# A minibinder for phosphoserine phosphatase 1

The target was phosphoserine phosphatase 1 from Tissierellales.

Target sequence: MTKLYLVRHGQTEWNIIGRIQGWGNSDLTQEGIDSAVLLGERLRNTDFDIAFSSPTKRAIDTTRLILRDRNVEIKEEPDLRELGYGSWDGEFLKNIRDSEEFIEYKRNPALYKAENGGETFLQLQKRTVSAINRIISDYKSGNVLIVSHAVALRSIMLYFENLPIDKIWDIPPIRNTSMTLIETDGKNSKIILYGDISHLKENV

Starting binder: MTLAERLLEIEPPEQLALWFLFYLKIKNQDQGNPDIAAAIREIARLLDAGRGEEAFQYMVRVMDAMPEEEREAVLARLQRQ

The predicted pose of the binder on its target:
């Protein structure tokens, strides 16, 4: 059995100001940095065999902040990138939210055609699931850290829960620096934690 | 406000029932609680049948039976969309 520690990257500047962030990048905010450090403290006693990160800087930075001085290899995995948004990348959400294509993106994800030159949700899921299955095949036991993005992780969770792609917005939210823990052998999987932020609430 | 009214301010009933199904699956992972297992099966069956309003009403009954601290924690978790 393999334990997959699936993490959404920390909060970024574009998250705050409402710019669409696909393959483009913005820096982690101070809150994003602090949250990643807190997650690293929560996981200090977990012996990771390896980490996989989306190659975007926000994901790599989050991975490094979690692991800090631990001797854990970090592999970049392009198939863990966020949904490709094409010409929407870097655009302010307010400028596109009323368009017919954005409404379809939100309300009818199975029909979304990505005419902006980006990816459909099925194209996204095909590559993210391929990456996850390669990781499970290569690491049949132990603990694997995986740092990715909101929509990418949602596509993976639909796969583990055997839900259709049109549910991508209906499943529970996955917040920045949240942790989702999956135990799997490649055939059977079990969600141990979903979008858990317990490390962020310890300051009561 | 009633629990149902508070929940419906967050999301439509079908989405809430699905979110709650995820919560119950996690809650029951290590405990094997037969009452929670029955709730999982019934909510899943109703959602699969397109009976989202009934799944939601079942969710409300399950949440009403929770200790107040757990109920409020579930509500807070659901509000983060």
């Amino acid at each position: 059995m393999t334990k997959l520690y699936l993490v959404r990257h920390g909060q970024t500047e574009w998250n705050i100001i409402g710019r669409i962030q696909g393959w483009g990048n913005s820096d982690l905010t101070q809150e994003g940095i602090d949250s990643a450090v807190l997650l690293g403290e929560r996981l200090r006693n977990t012996d990771f065999d390896i980490a996989f990160s989306s190659p975007t800087k926000r994901a790599i930075d989050t991975t490094r902040l979690i692991l800090r001085d631990r001797n854990v290899e970090i592999k970049e995995e392009p198939d863990l990138r966020e949904l490709g948004y094409g010409s929407w990348d870097g655009e302010f959400l307010k400028n596109i939210r009323d368009s017919e294509e954005f409404i379809e993106y939100k309300r009818n994800p199975a029909l979304y055609k990505a005419e902006n030159g980006g990816e459909t949700f099925l194209q996204l899921q095909k590559r993210t699931v391929s990456a996850i299955n390669r990781i499970i095949s290569d690491y049949k036991s132990g603990n694997v850290l995986i740092v990715s993005h909101a929509v990418a992780l949602r596509s993976i969770m639909l796969y583990f829960e055997n839900l259709p792609i049109d549910k991508i917005w209906d499943i529970p939210p996955i917040r920045n620096t949240s942790m989702t823990l999956i135990e799997t052998d490649g055939k059977n999987s079990k969600i141990i934690l979903y979008g858990d932020i317990s490390h962020l609430k310890e300051n009561v | 406000m009633t629990l149902a009214e508070r929940l419906l301010e967050i999301e439509p009933p079908e989405q809430l029932a699905l979110w709650f199904l995820f919560y119950l699956k996690i809650k029951n992972q290590d405990q094997g609680n037969p009452d929670i297992a029955a709730a999982i099966r019934e909510i899943a069956r109703l959602l699969d049948a397109g009976r989202g309003e009934e799944a939601f009403q079942y969710m409300v009954r399950v949440m009403d039976a929770m200790p107040e601290e757990e109920r409020e924690a579930v509500l807070a978790r659901l509000q983060r969309q």

Every structure and every effect on binding described here came from a predictive model, and none was measured at the bench.

## The second helix at positions 18 and 19

We begin with W19D. The binder's Trp19 lay against the target's Ile171, Pro172 and Pro173, and hydrogen-bonded to the backbone of Asp170 and Ile171. The variant showed a large loss of predicted affinity against the starting design, the current lead. It could not be placed reliably, probably because a small, charged side chain left that nonpolar loop uncovered.

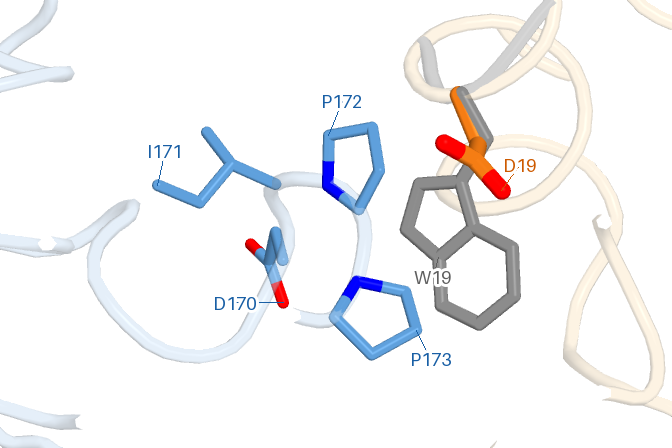
W19D laid onto the earlier pose, with the old side chain gray, the new one orange, and target residues Asp170 to Pro173 blue. In every panel, a dashed line is a polar contact in that particular model; the text follows the consensus of the predictions, so the two can differ.

The second trial was L18Y+W19V, which also changed the binder's Leu18, a neighbor of the target's Asp170 and Ile171. When introduced together, these swaps severely impaired predicted binding. No dependable pose emerged, and the pair alone could not tell us which swap mattered.

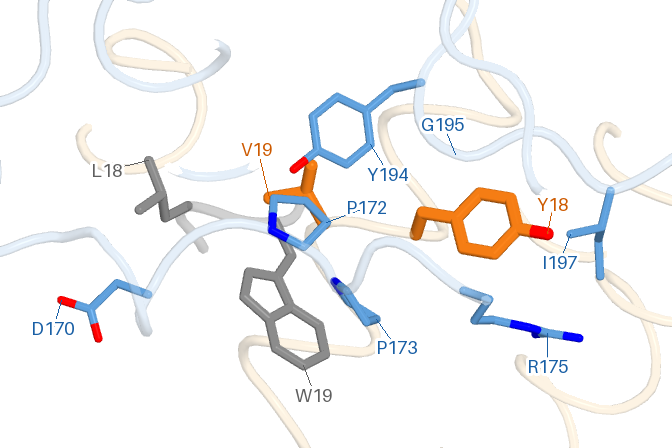
L18Y+W19V, with target residues including Asp170, Pro172, Pro173 and Tyr194.

The third trial took W19V alone, again removing the ring beside the target's two prolines. Its effect on predicted binding was strongly negative. The pose was uncertain, but the result suggested that being nonpolar was not enough: valine is much shorter than tryptophan, and its side chain cannot donate a hydrogen bond.

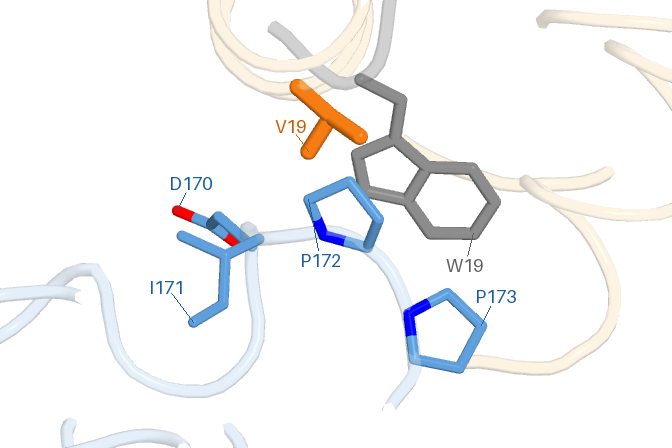
W19V beside the target's Asp170, Ile171, Pro172 and Pro173.

Then came the other half, L18Y, at the leucine touching the target's Asp170 and Ile171. With L18Y in place, modelled binding fell sharply, so either swap was damaging by itself. There were no trustworthy contacts to inspect, though a bulky, rigid ring may have fitted poorly there.

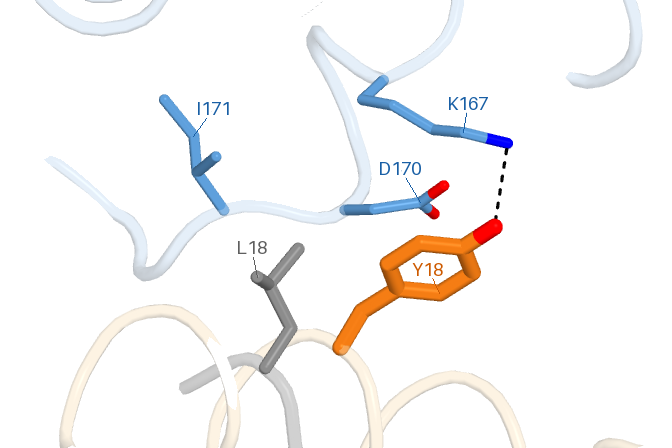
L18Y beside the target's Lys167, Asp170 and Ile171.

## Around the aromatic pair

The fifth trial was F22D+R80K. The binder's Phe22 sat among the target's Glu161, Leu163, Ile171, Pro172, Ile191 and Tyr194, while its Arg80, in a loop, lay near the target's similarly charged Lys201. Bearing both swaps, the binder was predicted to bind far less strongly, with no settled pose. Aspartate would plausibly be unwelcome in a greasy patch edged by glutamate, but its share was not isolated.

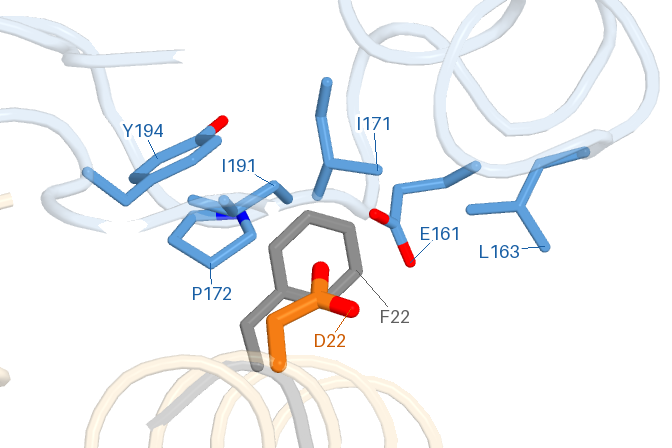
F22D laid onto the earlier pose, among target residues including Glu161, Leu163, Ile171 and Tyr194.

Next, F22K+A38E put the opposite charge in that patch and changed the binder's Ala38, a third-helix residue with no lasting target contact. In sum, it was a major predicted setback. The complex was unresolved; the cost of burying lysine was one possible cause, although A38E could have contributed.

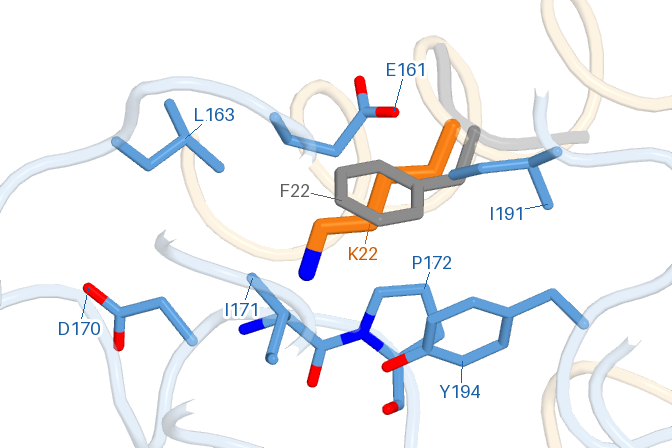
F22K laid onto the earlier pose, among target residues including Glu161, Ile171 and Ile191.

What about another aromatic in the same patch? The seventh trial, F22W, gave a large loss of predicted affinity. Without a credible pose we can only infer why, but the space that held phenylalanine may have been too tight for a double ring.

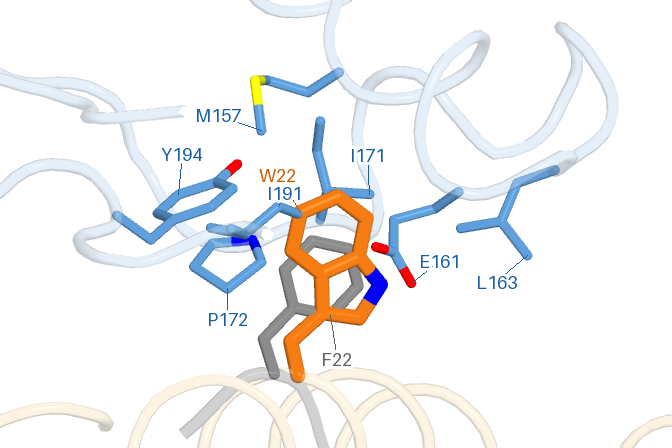
F22W among target residues including Met157, Leu163, Ile191 and Tyr194.

The eighth trial made the converse swap, W19F, at the tryptophan lying along the target's loop. In this binder it greatly impaired computed binding, and the placement became unreliable. Phenylalanine stayed aromatic but lacked the breadth and the NH of the indole, so either or both may have been needed.

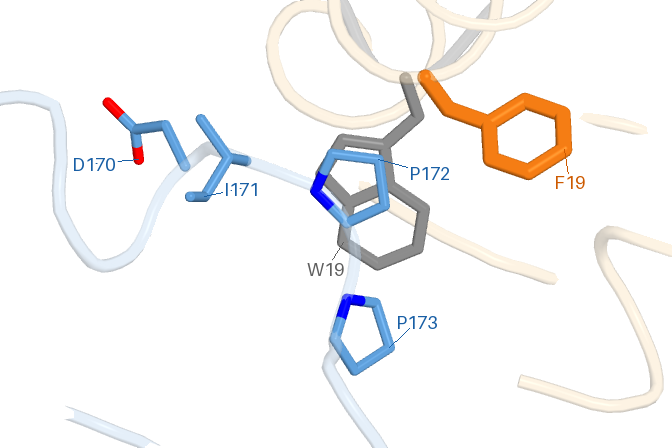
W19F beside the target's Asp170, Ile171, Pro172 and Pro173.

## Along the second helix

The ninth trial, F22W+Q29W, revisited the binder's Phe22 together with its Gln29, which rested against the target's Lys190 and hydrogen-bonded to the backbone of Ile191. The effect on predicted binding was heavily negative, leaving no clear pose. Since F22W had done similar harm alone, we learned little about Q29W.

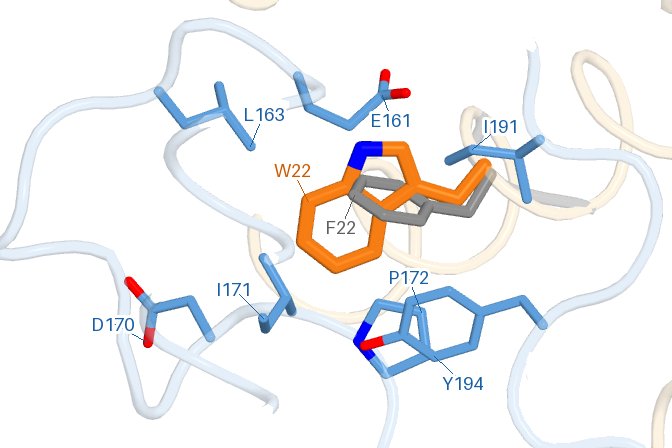
F22W laid onto the earlier pose, with target residues including Leu163, Pro172 and Tyr194.

In I26H+Q29D, that glutamine changed along with the binder's Ile26, which touched the target's Ile191 and Tyr194. With both in place, predicted binding dropped steeply. No arrangement was convincing, perhaps because a nonpolar contact and a hydrogen-bond donor had gone at once; the two effects could not be separated.

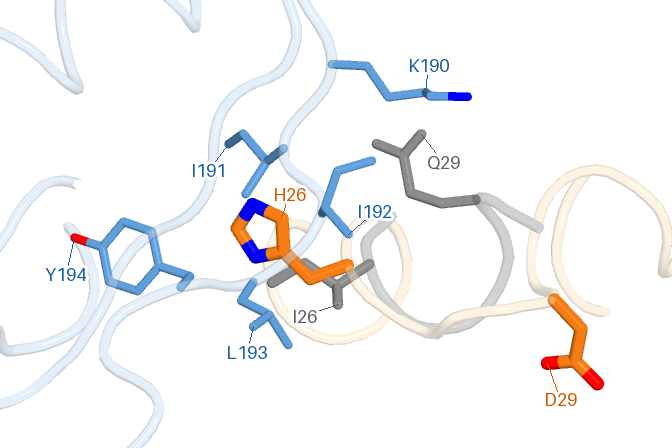
I26H+Q29D laid onto the earlier pose, beside target residues Lys190 to Tyr194.

The eleventh trial, Q29V, changed only the glutamine that reached the backbone of the target's Ile191. Bearing this swap, the binder was expected to bind less strongly, a clear decline though milder than the earlier ones. Its pose was doubtful too, and valine's inability to make that side-chain hydrogen bond was a likely reason.

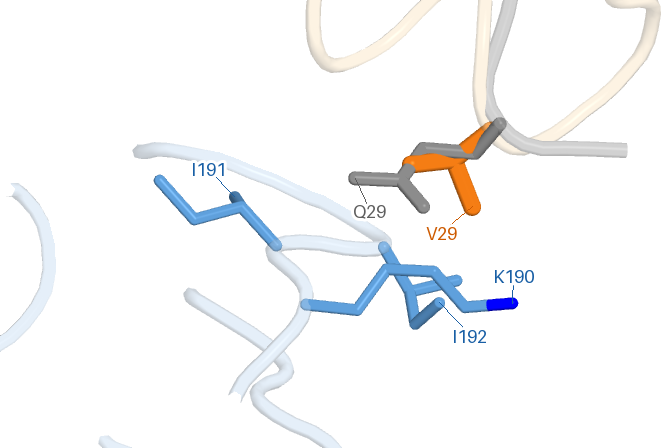
Q29V laid onto the earlier pose, beside the target's Lys190, Ile191 and Ile192.

Then F22Y+R80E added a hydroxyl to the ring in the nonpolar patch and reversed the charge near the target's Lys201. The predicted result was a severe setback, with no secure placement. Burying the hydroxyl may have outweighed any relief of repulsion, but neither swap was tested alone.

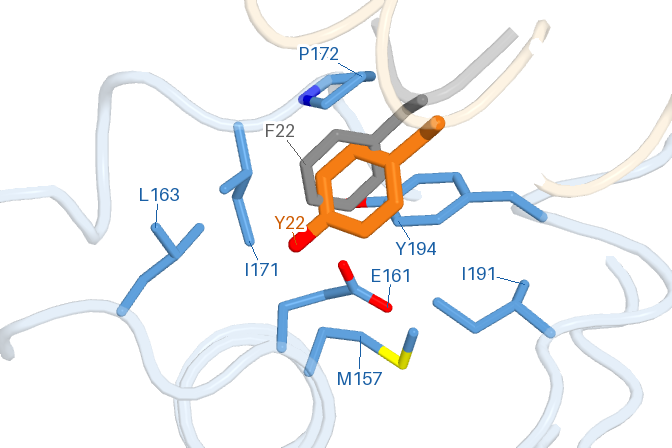
F22Y among target residues including Met157, Glu161, Leu163 and Ile191.

## The flanks and the target's loop

The thirteenth trial, E14D, shortened the binder's Glu14, which formed a salt bridge from the second helix to the target's Lys167. This variant suffered a large loss of predicted affinity, leaving the starting design as the current lead. Aspartate may have lacked the reach, although the pose was too uncertain to explain so big an effect.

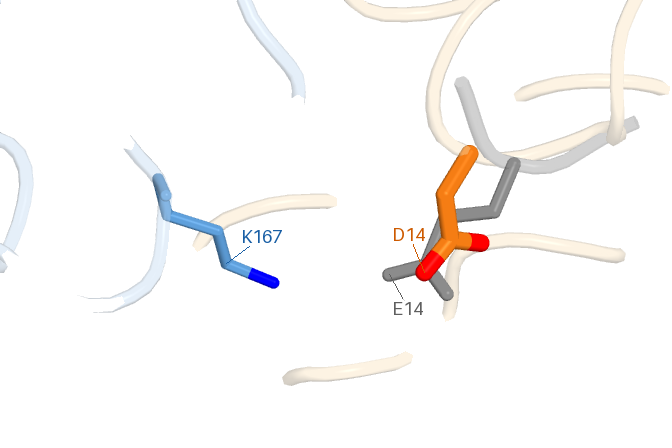
E14D beside the target's Lys167.

With R77L we move to the binder's fifth helix, where Arg77 hydrogen-bonded to the backbone of the target's Tyr194. When introduced, R77L greatly improved predicted binding, and the variant became the current lead. Leu77 settled against the target's Pro172 and Tyr194, suggesting that those rings suited a compact nonpolar partner better than a long, charged one.

The pose shifted as well. The binder's Trp19 traded its hydrogen bond to the backbone of the target's Asp170 for one to Trp169, and now leaned on Asp170. The binder's Glu14 lost its bridge to the target's Lys167, and Leu18 lost touch with the target's Ile171. The gain may therefore have reflected the whole rearrangement.

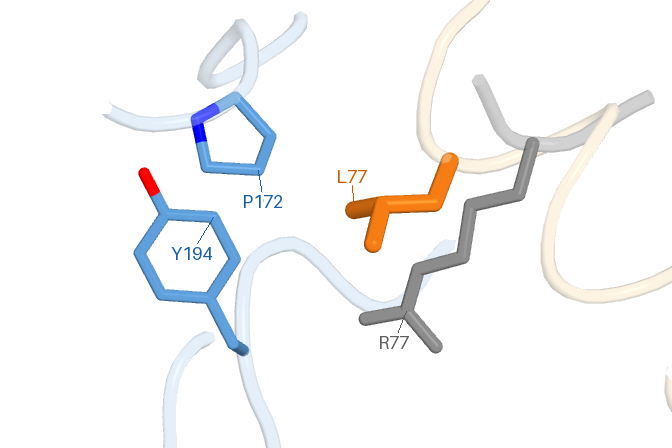
R77L beside the target's Pro172 and Tyr194.

The fifteenth trial repeated W19D with Leu77 present. Here the binder's Trp19 touched target residues Asp170 through Pro173 and hydrogen-bonded to the backbone of Trp169 and Ile171. The effect on modelled binding was strongly negative, and no reliable pose remained. Apparently the new leucine could not compensate for losing the indole.

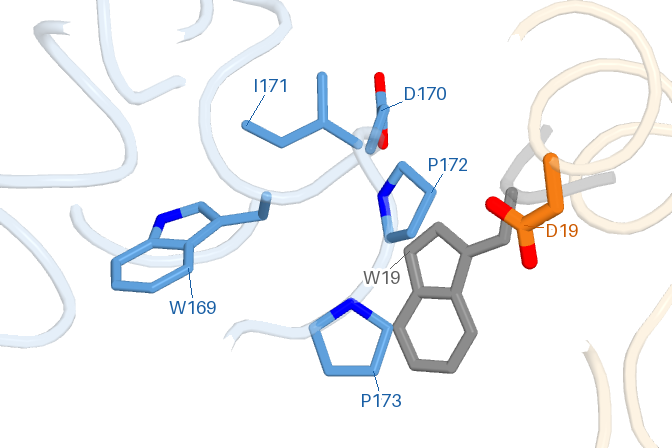
W19D beside target residues Trp169 to Pro173.

Next came L18K+R80G. In the current lead, Leu18 rested on the target's Asp170, while Arg80 only grazed the target's Arg175. With both swaps in place, predicted binding rose, and they were carried forward with R77L. Lys18 kept the contact with Asp170 and added a salt bridge to it, whereas Gly80 just brushed the target's Pro173 and Arg175. The charge pair was an appealing explanation, but removing a positive charge near Arg175 might also have helped.

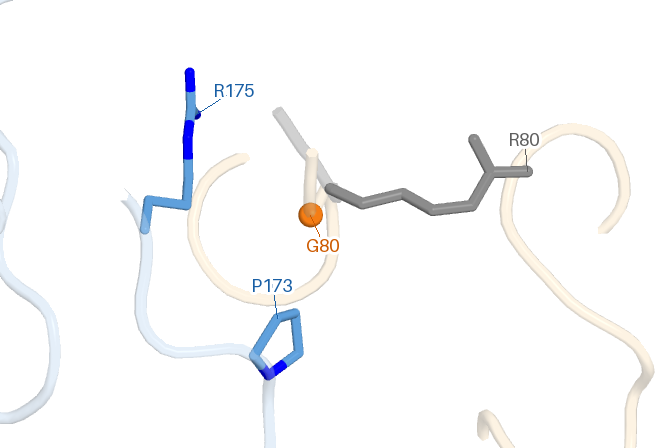
R80G near the target's Pro173 and Arg175.

The seventeenth trial was Q15N+W19L. The binder's Gln15 and Trp19 both hydrogen-bonded to the backbone of the target's Trp169, with the indole also covering the adjoining loop. Carrying these swaps, the binder was predicted to bind much less strongly than the current lead. Asn15 made no steady contact, and Leu19 still touched the target's Asp170, Ile171 and Pro172 but lost Pro173 and both hydrogen bonds. Shorter reach and missing donors probably mattered, in unknown proportions.

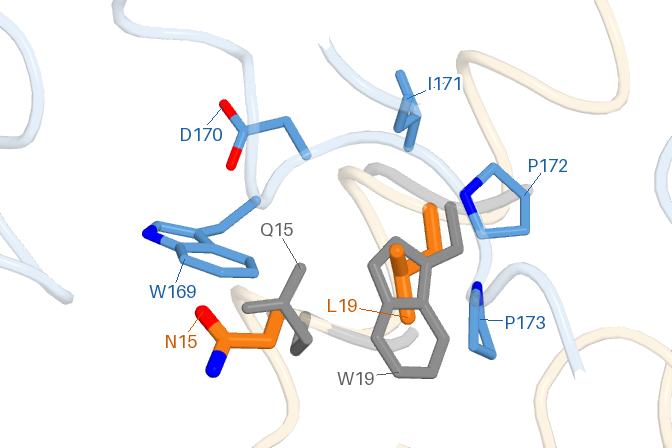
Q15N+W19L beside target residues Trp169 to Pro173.

## The whole interface

The best design carried L18K+R77L+R80G. Its predicted binding ranked far above that of the start, and its interface was modelled with confidence.

Final binder: MTLAERLLEIEPPEQLAKWFLFYLKIKNQDQGNPDIAAAIREIARLLDAGRGEEAFQYMVRVMDAMPEEEREAVLALLQGQ

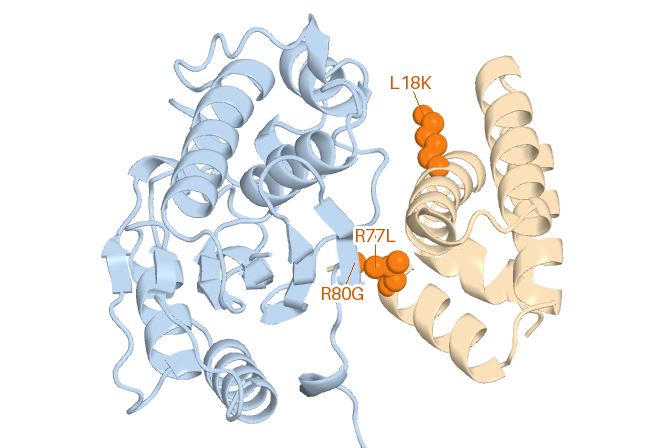
The final complex, with the target pale blue, the binder pale orange, and L18K+R77L+R80G marked by orange spheres.

So what did this target want? The predictions favored two particular aromatics on the binder's second helix: Trp19, covering the target's loop and bonding to its backbone, and Phe22, filling the patch around the target's Leu163, Ile171 and Tyr194. Beside them they favored nonpolar side chains, with Ile26 on the target's Ile191 and Tyr194, and especially Leu77 on its Pro172 and Tyr194.

At the rim, the preferred design used Gln15 and Gln29 to reach the target's backbone, and paired Lys18 and Asp30 with the target's Asp170 and Lys190, respectively. Lys18 was supported only together with Gly80, and Asp30 was never varied.

The predictions argued against smaller side chains at binder position 19, tyrosine at 18, tryptophan at 22, valine at 29 and, in the starting pose, aspartate at 14. Charge or a hydroxyl at 22 and histidine at 26 also looked unfavorable, though those appeared only in paired swaps.